The site on this target, an HNH endonuclease signature motif containing protein from Streptomyces, poses a problem of mixed chemistry. A binder must cover tryptophan rings and aliphatic side chains while satisfying the polar groups among them. Here the binder is an 81-residue helical minibinder.

Target sequence: MSTLPARFWAKVAQEQPSGCWIWTAGLSPDGYGKFSSGGRYVRAHRLAYSTLIGPIPPGLHLDHLCRVRRCVNPAHLEPVTHRENILRGATLPAANAAKTHCPQGHAYDEANTHREPDGRRRCRICQRATKAASRARRRAARAAAA

Starting binder: QEEEELEEIIPFVIDFAREVLEHSPVERARRAAKNTMEFLRQVAEEAKNSSWERRTKRIERQLKQRLRRKEAEEEEEEHEQ

The predicted pose of the binder on its target:
Amino acid sequence: MSTLPARFWAKVAQEQPSGCWIWTAGLSPDGYGKFSSGGRYVRAHRLAYSTLIGPIPPGLHLDHLCRVRRCVNPAHLEPVTHRENILRGATLPAANAAKTHCPQGHAYDEANTHREPDGRRRCRICQRATKAASRARRRAARAAAA
Amino acid sequence: QEEEELEEIIPFVIDFAREVLEHSPVERARRAAKNTMEFLRQVAEEAKNSSWERRTKRIERQLKQRLRRKEAEEEEEEHEQ
Repeated sequence: MSTLPARFWAKVAQEQPSGCWIWTAGLSPDGYGKFSSGGRYVRAHRLAYSTLIGPIPPGLHLDHLCRVRRCVNPAHLEPVTHRENILRGATLPAANAAKTHCPQGHAYDEANTHREPDGRRRCRICQRATKAASRARRRAARAAAA
Repeated sequence: QEEEELEEIIPFVIDFAREVLEHSPVERARRAAKNTMEFLRQVAEEAKNSSWERRTKRIERQLKQRLRRKEAEEEEEEHEQ
């Protein structure tokens, strides 16, 4: 069975309402969880991702969408280039993972965010196939307010 | 005792799968759903328990349904371009 061992789960605490899986054991100097496997230390979040989702593409870094380096929940991780990870950190506000990115993992920055009257956010990138309709609604809403 | 450990792990895996299906690209969602369903199938087999079998089957149906919905959403978006 390709699953994480019980001793891995013993070192995880579920945090609510964020949904983060907080690593409760040793950390590397850069703040990521360490897990001892086969006499070697591996990054806990990378092991969780490769086990529960799949292989991490060569050369890619796992960006923590939740901004919590101790989090090992693969749903809060996105493979990105090192350059992209640096740029995202500078342009994305810290928040719980579900609130900082859309269902597809795109950042809610000013250019990508449409706020509805009730305060909910919509991701413009995810609406690419319906993007003309979403852009028309946004323009119509702004034109109506003018 | 072994069933108690599974009881604690299963909610993590289900929540993870639901989050990926809701918030991730369809390709990642397919892989996560496949891995989650395989995990649940193995749990049901090892437990040899009708309660676990019913619970895991229900969850599998929900994951498959959600995945089909996500795939349809992706296809619809492609056709509107």

All structures and binding outcomes here are computed, and none has been tested experimentally.

At the start, the binder's first helix lies against target Trp9, Trp21 and Ala75, and its second against target Thr3, Leu52 and Ile53. Each trial mutates the parent, meaning the best binder so far.

## Trial 1

Should Glu19 to Met be considered a downgrade from the parent?

Prediction: yes, a downgrade. In the first helix, binder Glu19 rests on target Ala75 and hydrogen-bonds to target His76. Methionine leaves the complex without a reliable pose, plausibly because it cannot replace the carboxylate's bond.

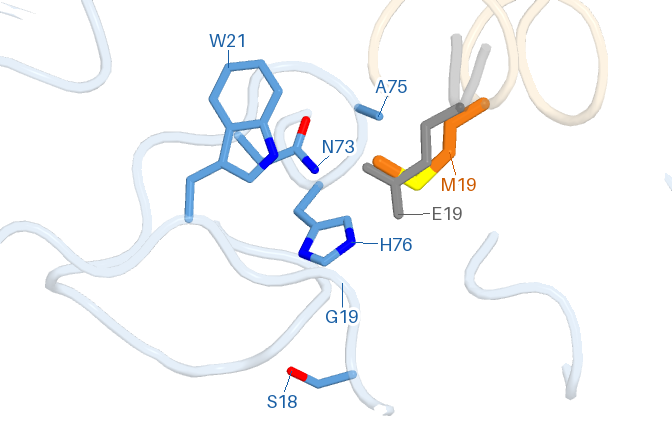
Glu19 to Met near target Ala75 and His76, with the old side chain gray, the new one orange and target residues blue. Dashes in these pictures mark polar contacts in a single prediction; the text goes by what most predictions agree on, which may be fewer bonds.

## Trial 2

What is the expected binding outcome of Ala32 to Tyr, Asn35 to Ile and Glu80 to Asn?

Prediction: probably much diminished binding. In the second helix, binder Ala32 grazes target Leu52 and Ile53, and binder Asn35 hydrogen-bonds to their backbone. Binder Glu80 has no lasting contact. The variant's placement is uncertain: tyrosine may crowd the interface, and isoleucine cannot form those bonds.

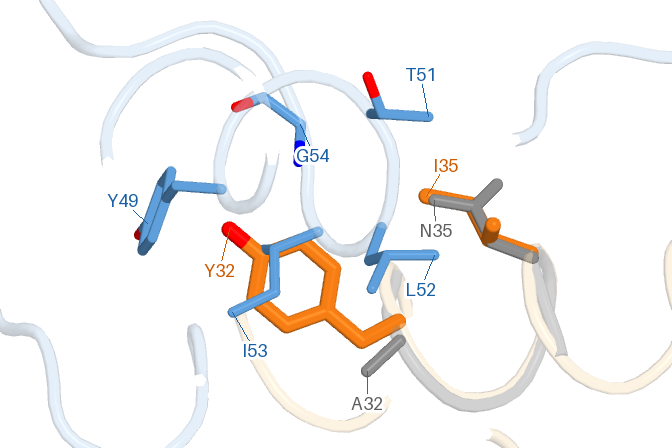
Asn35 to Ile and Ala32 to Tyr near target Leu52 and Ile53.

## Trial 3

What are Arg31 to Met and Gln42 to Ile likely to do to binding?

Prediction: likely diminish it. Binder Arg31 only brushes target Leu52, Ile53 and Gly54, and binder Gln42 brushes target Met1. No dependable pose emerges, so greasier side chains may suit these edges poorly.

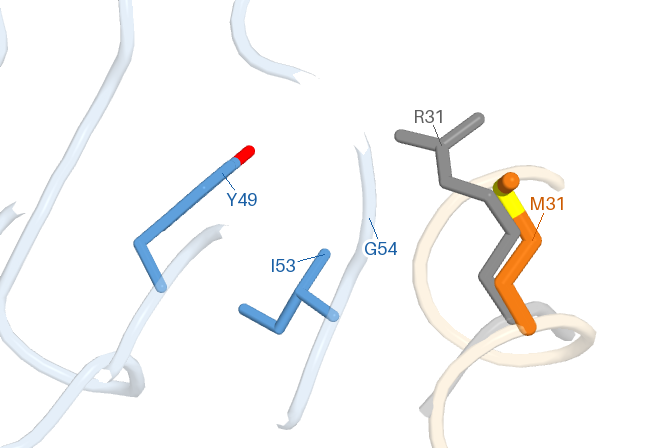
Arg31 to Met near target Ile53 and Gly54.

## Trial 4

Does the variant with Asp15 to Tyr, Glu22 to Arg and Lys70 to Ile bind worse than the parent?

Prediction: yes, far worse. Of these binder residues, only Asp15 holds a steady contact, a hydrogen bond to target Gln14. Losing that carboxylate could explain the unsettled pose, although the other mutations may contribute.

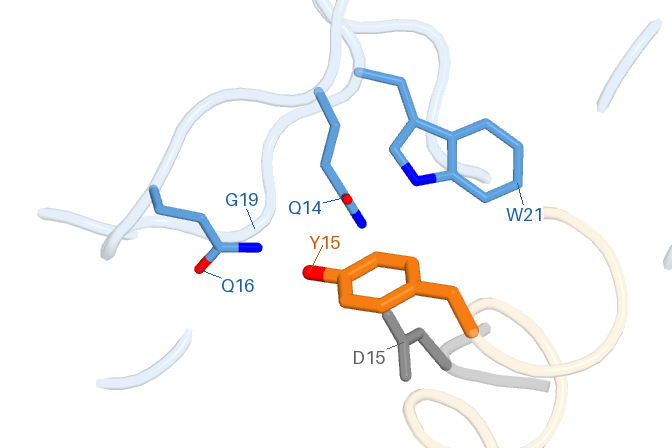
Asp15 to Tyr near target Gln14 and Trp21.

## Trial 5

Do Phe12 to Glu, Glu19 to Gln and Glu77 to Asp amount to a downgrade?

Prediction: yes, a large one. Binder Phe12 covers target Trp9, Val12, Gln14 and Trp21, a mostly nonpolar patch where a charge is probably costly. Binder Gln19 also removes the charge beside target His76, while position 77 has no steady contact to lose. The resulting pose is unreliable.

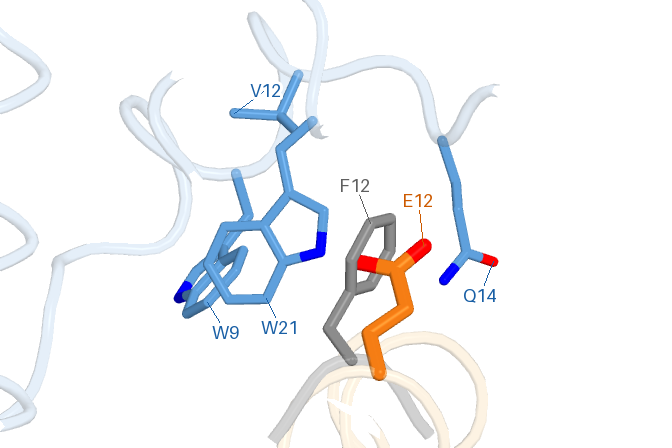
Phe12 to Glu near target Trp9, Val12, Gln14 and Trp21.

## Trial 6

What outcome is expected from Glu19 to Asp, Pro25 to Met and Phe39 to Tyr?

Prediction: probably diminished binding. Binder Phe39 lies against target Thr3, and Pro25 sits in a loop without steady target contact. Aspartate may fall short of target His76, or losing proline may loosen the loop. With no trustworthy pose, the tyrosine cannot be judged separately.

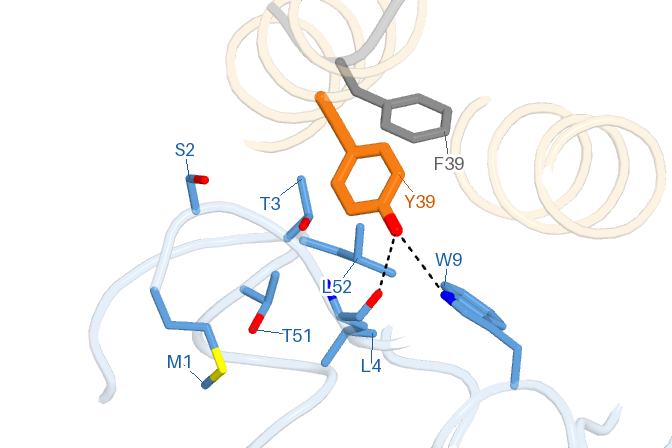
Phe39 to Tyr near target Thr3, Trp9 and Leu52.

## Trial 7

What are His23 to Val, Lys70 to Glu and Glu78 to Lys likely to do?

Prediction: likely weaken binding. None of these binder residues touches the target consistently, yet the pose becomes doubtful. The contacts do not explain this result.

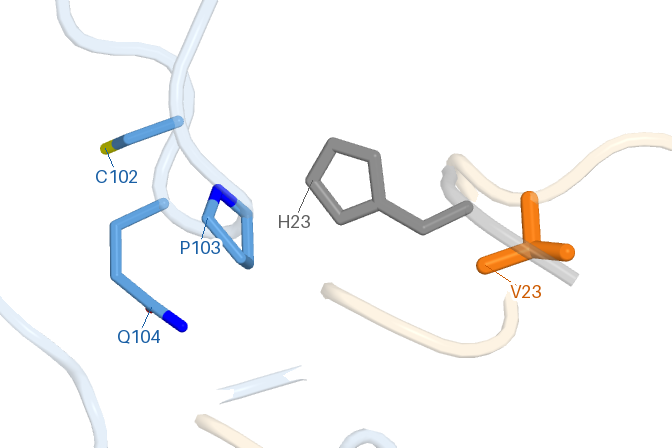
His23 to Val near target Cys102, Pro103 and Gln104.

## Trial 8

Is the variant with Glu19 to Asp, Ala32 to Gly and Gln42 to Met a worse binder?

Prediction: yes, much worse. The binder's reach toward target His76 is shortened again, and its polar group near target Met1 is gone. Glycine may also destabilize the second helix beside target Leu52. No firm pose remains to separate these effects.

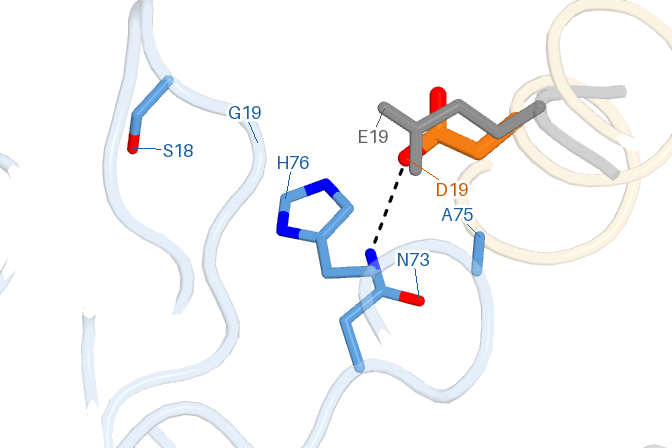
Glu19 to Asp near target Ala75 and His76.

## Trial 9

Should Phe16 to Tyr count as a downgrade?

Prediction: yes, a severe one. Binder Phe16 nestles among target Trp21, Leu52, Ile53, Pro74 and Ala75. One added hydroxyl is enough to unsettle the pose, suggesting that this hydrophobic pocket lacks either room or a hydrogen-bond partner for it.

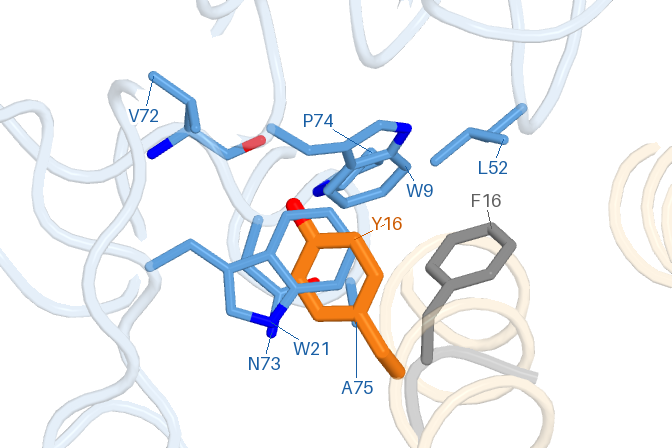
Phe16 to Tyr near target Trp21, Leu52, Pro74 and Ala75.

## Trial 10

What is the expected binding outcome of Val13 to Ile?

Prediction: probably improved binding. Binder Val13 touches target Trp9, while isoleucine keeps that contact and also reaches target Leu52 as the pose shifts. The extra carbon appears to fill space between these hydrophobic side chains. This variant becomes the parent.

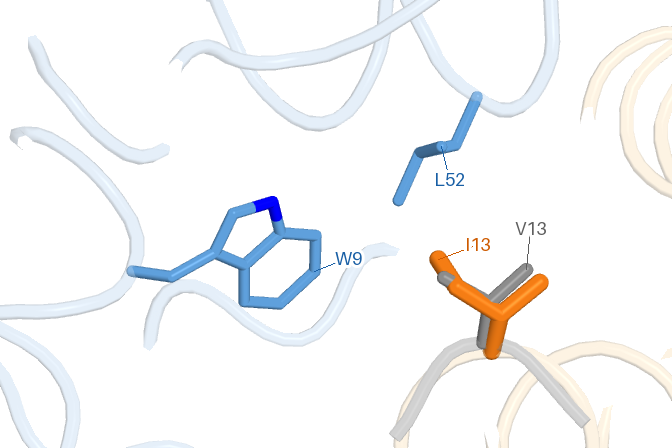
Val13 to Ile near target Trp9 and Leu52.

## Trial 11

What are Phe12 to Leu and Ala32 to Leu likely to do to binding?

Prediction: likely diminish it sharply. The binder loses a ring beside target Trp9 and Trp21 and gains bulk beside target Leu52 and Ile53. Either could account for the uncertain placement, though every variant altering Ala32 has fared very poorly.

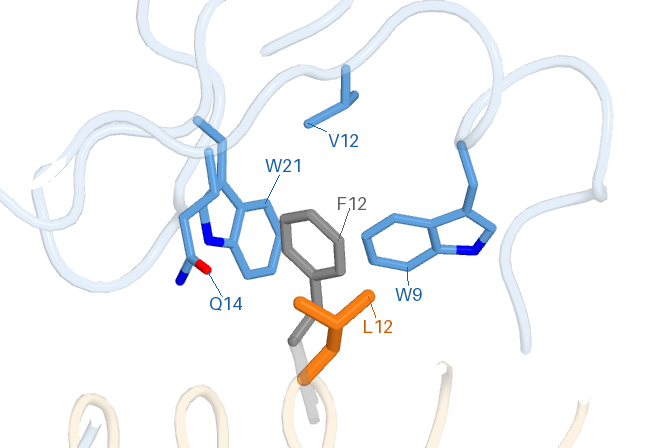
Phe12 to Leu near target Trp9, Val12, Gln14 and Trp21.

## Trial 12

Does the variant with His23 to Asn, Thr36 to Ser and Phe39 to Tyr bind worse than the parent?

Prediction: no, it binds better. Where binder Phe39 meets only target Thr3, tyrosine also lies against target Met1, Trp9, Thr51 and Leu52, and hydrogen-bonds to Trp9 and the Leu4 backbone. Binder Gln42 gains a bond to the target Met1 backbone, while binder Glu19 loses one to target Asn73.

Binder positions 23 and 36 still make no steady contact. Tyrosine is thus the likeliest contributor, but it is never tested alone and accompanies a loss in trial 6. All three mutations carry forward.

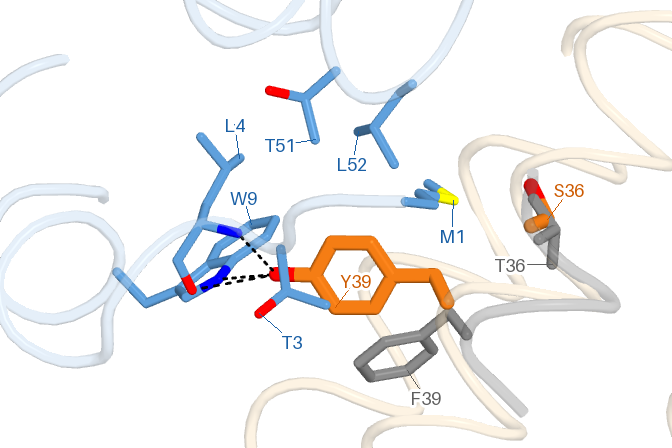
Phe39 to Tyr and Thr36 to Ser near target Thr3, Leu4, Trp9 and Leu52.

## Trial 13

Should Arg28 to Lys be considered a downgrade?

Prediction: no, an upgrade. In the parent, binder Arg28 hydrogen-bonds to the backbone of target Pro74 and Leu77. Lysine keeps those bonds and also leans on target Ile53, perhaps because its slimmer tip fits more closely. Binder Arg31 now rests on Ile53 too, although binder Tyr39 loses its packing against target Trp9. Lys28 is kept.

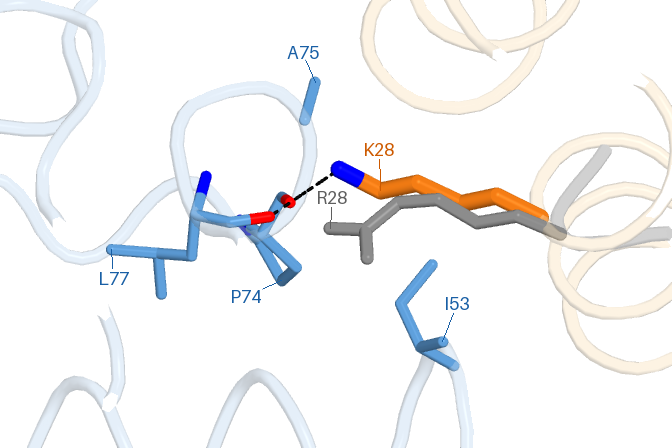
Arg28 to Lys near target Ile53, Pro74 and Leu77.

## Trial 14

What binding outcome is expected from Val43 to Gln?

Prediction: probably greatly diminished binding. Binder Val43, in the second helix, has no steady target contact, so the interface offers no explanation for the doubtful pose. Valine may instead support the binder's own fold.

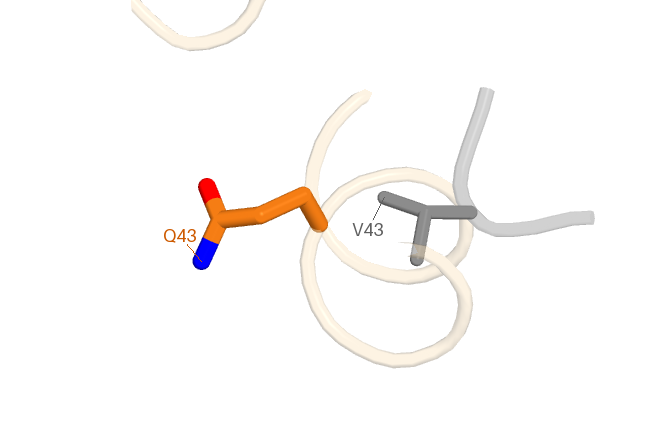
Val43 to Gln, with no target residue close enough to draw.

## Trial 15

What are Glu8 to Arg and Phe12 to Leu likely to do to binding?

Prediction: likely enhance it. Binder Glu8 has no lasting contact, whereas arginine hydrogen-bonds to the backbone of target Trp9 and Val12. Binder Leu12 gives up target Val12 but still covers target Trp9, Gln14 and Trp21. Neither mutation is isolated, but leucine is evidently acceptable here, which casts suspicion on Ala32 to Leu in trial 11. Both new residues enter the parent.

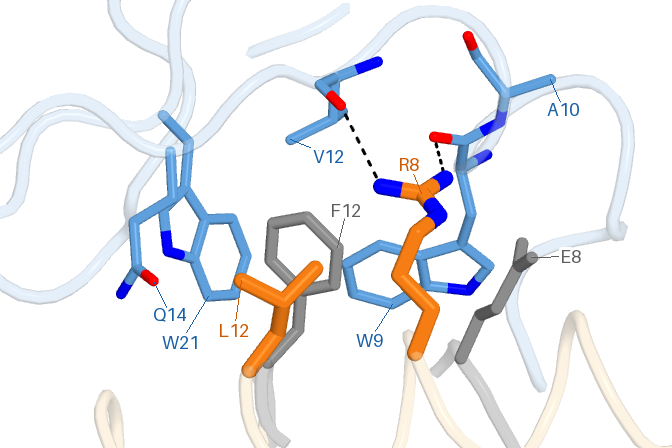
Phe12 to Leu and Glu8 to Arg near target Trp9, Val12 and Trp21.

## Trial 16

Is the variant with Ile9 to Val, Glu19 to Tyr and Glu38 to Tyr worse at binding?

Prediction: yes, far worse. Binder Ile9 shrinks where it meets target Trp9, the carboxylate facing target His76 disappears, and a ring replaces binder Glu38, which skims target Met1. The pose is unresolved and the blame unassigned, though the result matches the other losses of Glu19.

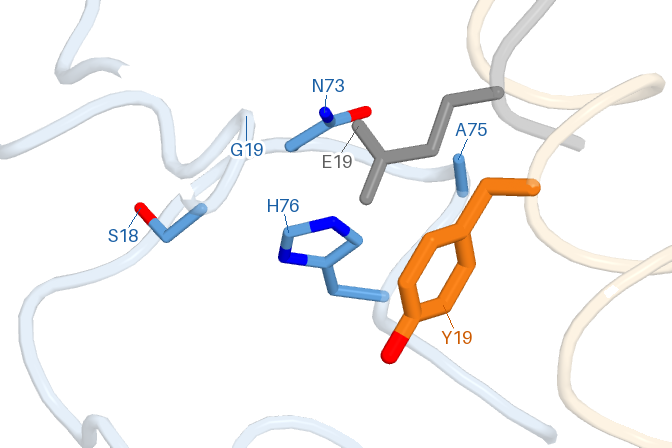
Glu19 to Tyr near target Ala75 and His76.

## Trial 17

Do Ile9 to Thr, Leu12 to Val and Phe16 to Tyr make a downgrade?

Prediction: yes, a steep one. Smaller binder side chains probably cover target Trp9 and Trp21 less well, and no convincing pose results. Tyrosine at binder position 16 could suffice to explain this, given trial 9.

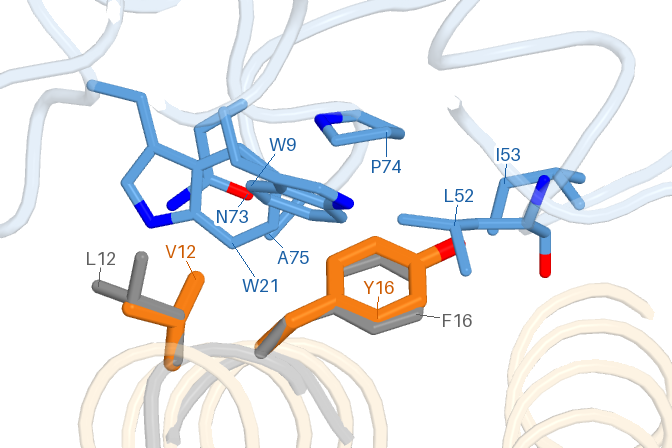
Phe16 to Tyr and Leu12 to Val near target Trp9, Trp21 and Leu52.

## Trial 18

What is the expected outcome of Phe16 to Met, Asn49 to Ser and Gln65 to Arg?

Prediction: probably unchanged binding. Binder Met16 retains target Trp21, Leu52 and Pro74 but gives up Ile53 and Ala75. Binder positions 49 and 65 stay off the interface. Hydrogen bonds also lapse from binder Asp15 to target Gln14, and from binder Lys28 and Asn35 to the backbone of target Ala75 and Leu52, respectively. These losses leave the even result unexplained, though the pocket seems to accept a flexible nonpolar chain. The parent stays.

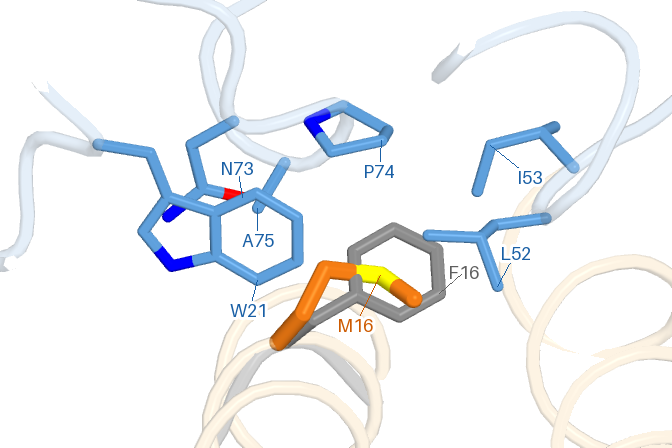
Phe16 to Met near target Trp21, Leu52 and Pro74.

## What the target wants

The best design comes from trial 15 and carries Glu8 to Arg, Phe12 to Leu, Val13 to Ile, His23 to Asn, Arg28 to Lys, Thr36 to Ser and Phe39 to Tyr. It is predicted to bind far better than the start, with a confidently modelled interface.

Final binder: QEEEELERIIPLIIDFAREVLENSPVEKARRAAKNSMEYLRQVAEEAKNSSWERRTKRIERQLKQRLRRKEAEEEEEEHEQ

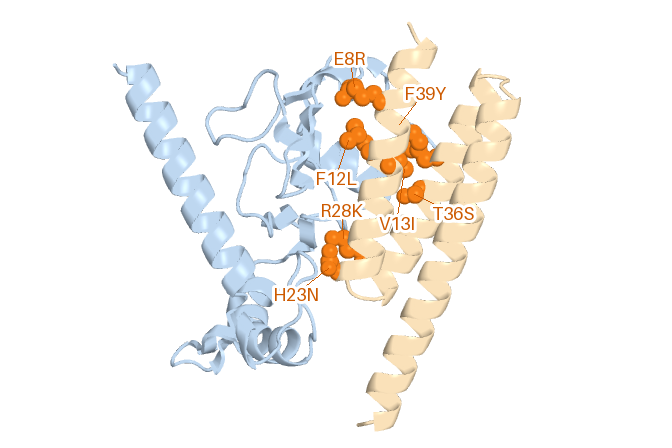
The final complex, with the target pale blue, the binder pale orange and side chains that differ from the start as orange spheres.

The predictions favor a hydrophobic face on the binder's first helix: Ile9, Leu12 and Ile13 over target Trp9, and Phe16, or possibly methionine, in the pocket between target Trp21 and Leu52. On the second helix they favor Tyr39, which combines packing with hydrogen bonds to target Trp9 and the Leu4 backbone.

Around this core, the favored design keeps binder Asp15 for target Gln14 and a full-length Glu19 for target His76. Binder Arg8, Lys28, Asn35 and Gln42 offer hydrogen bonds to the target's exposed backbone.

Single mutations argue against tyrosine at binder position 16, methionine at 19 and glutamine at 43. Combined mutations suggest, less firmly, avoiding a charge at 12, smaller residues at 9 and any departure from alanine at 32.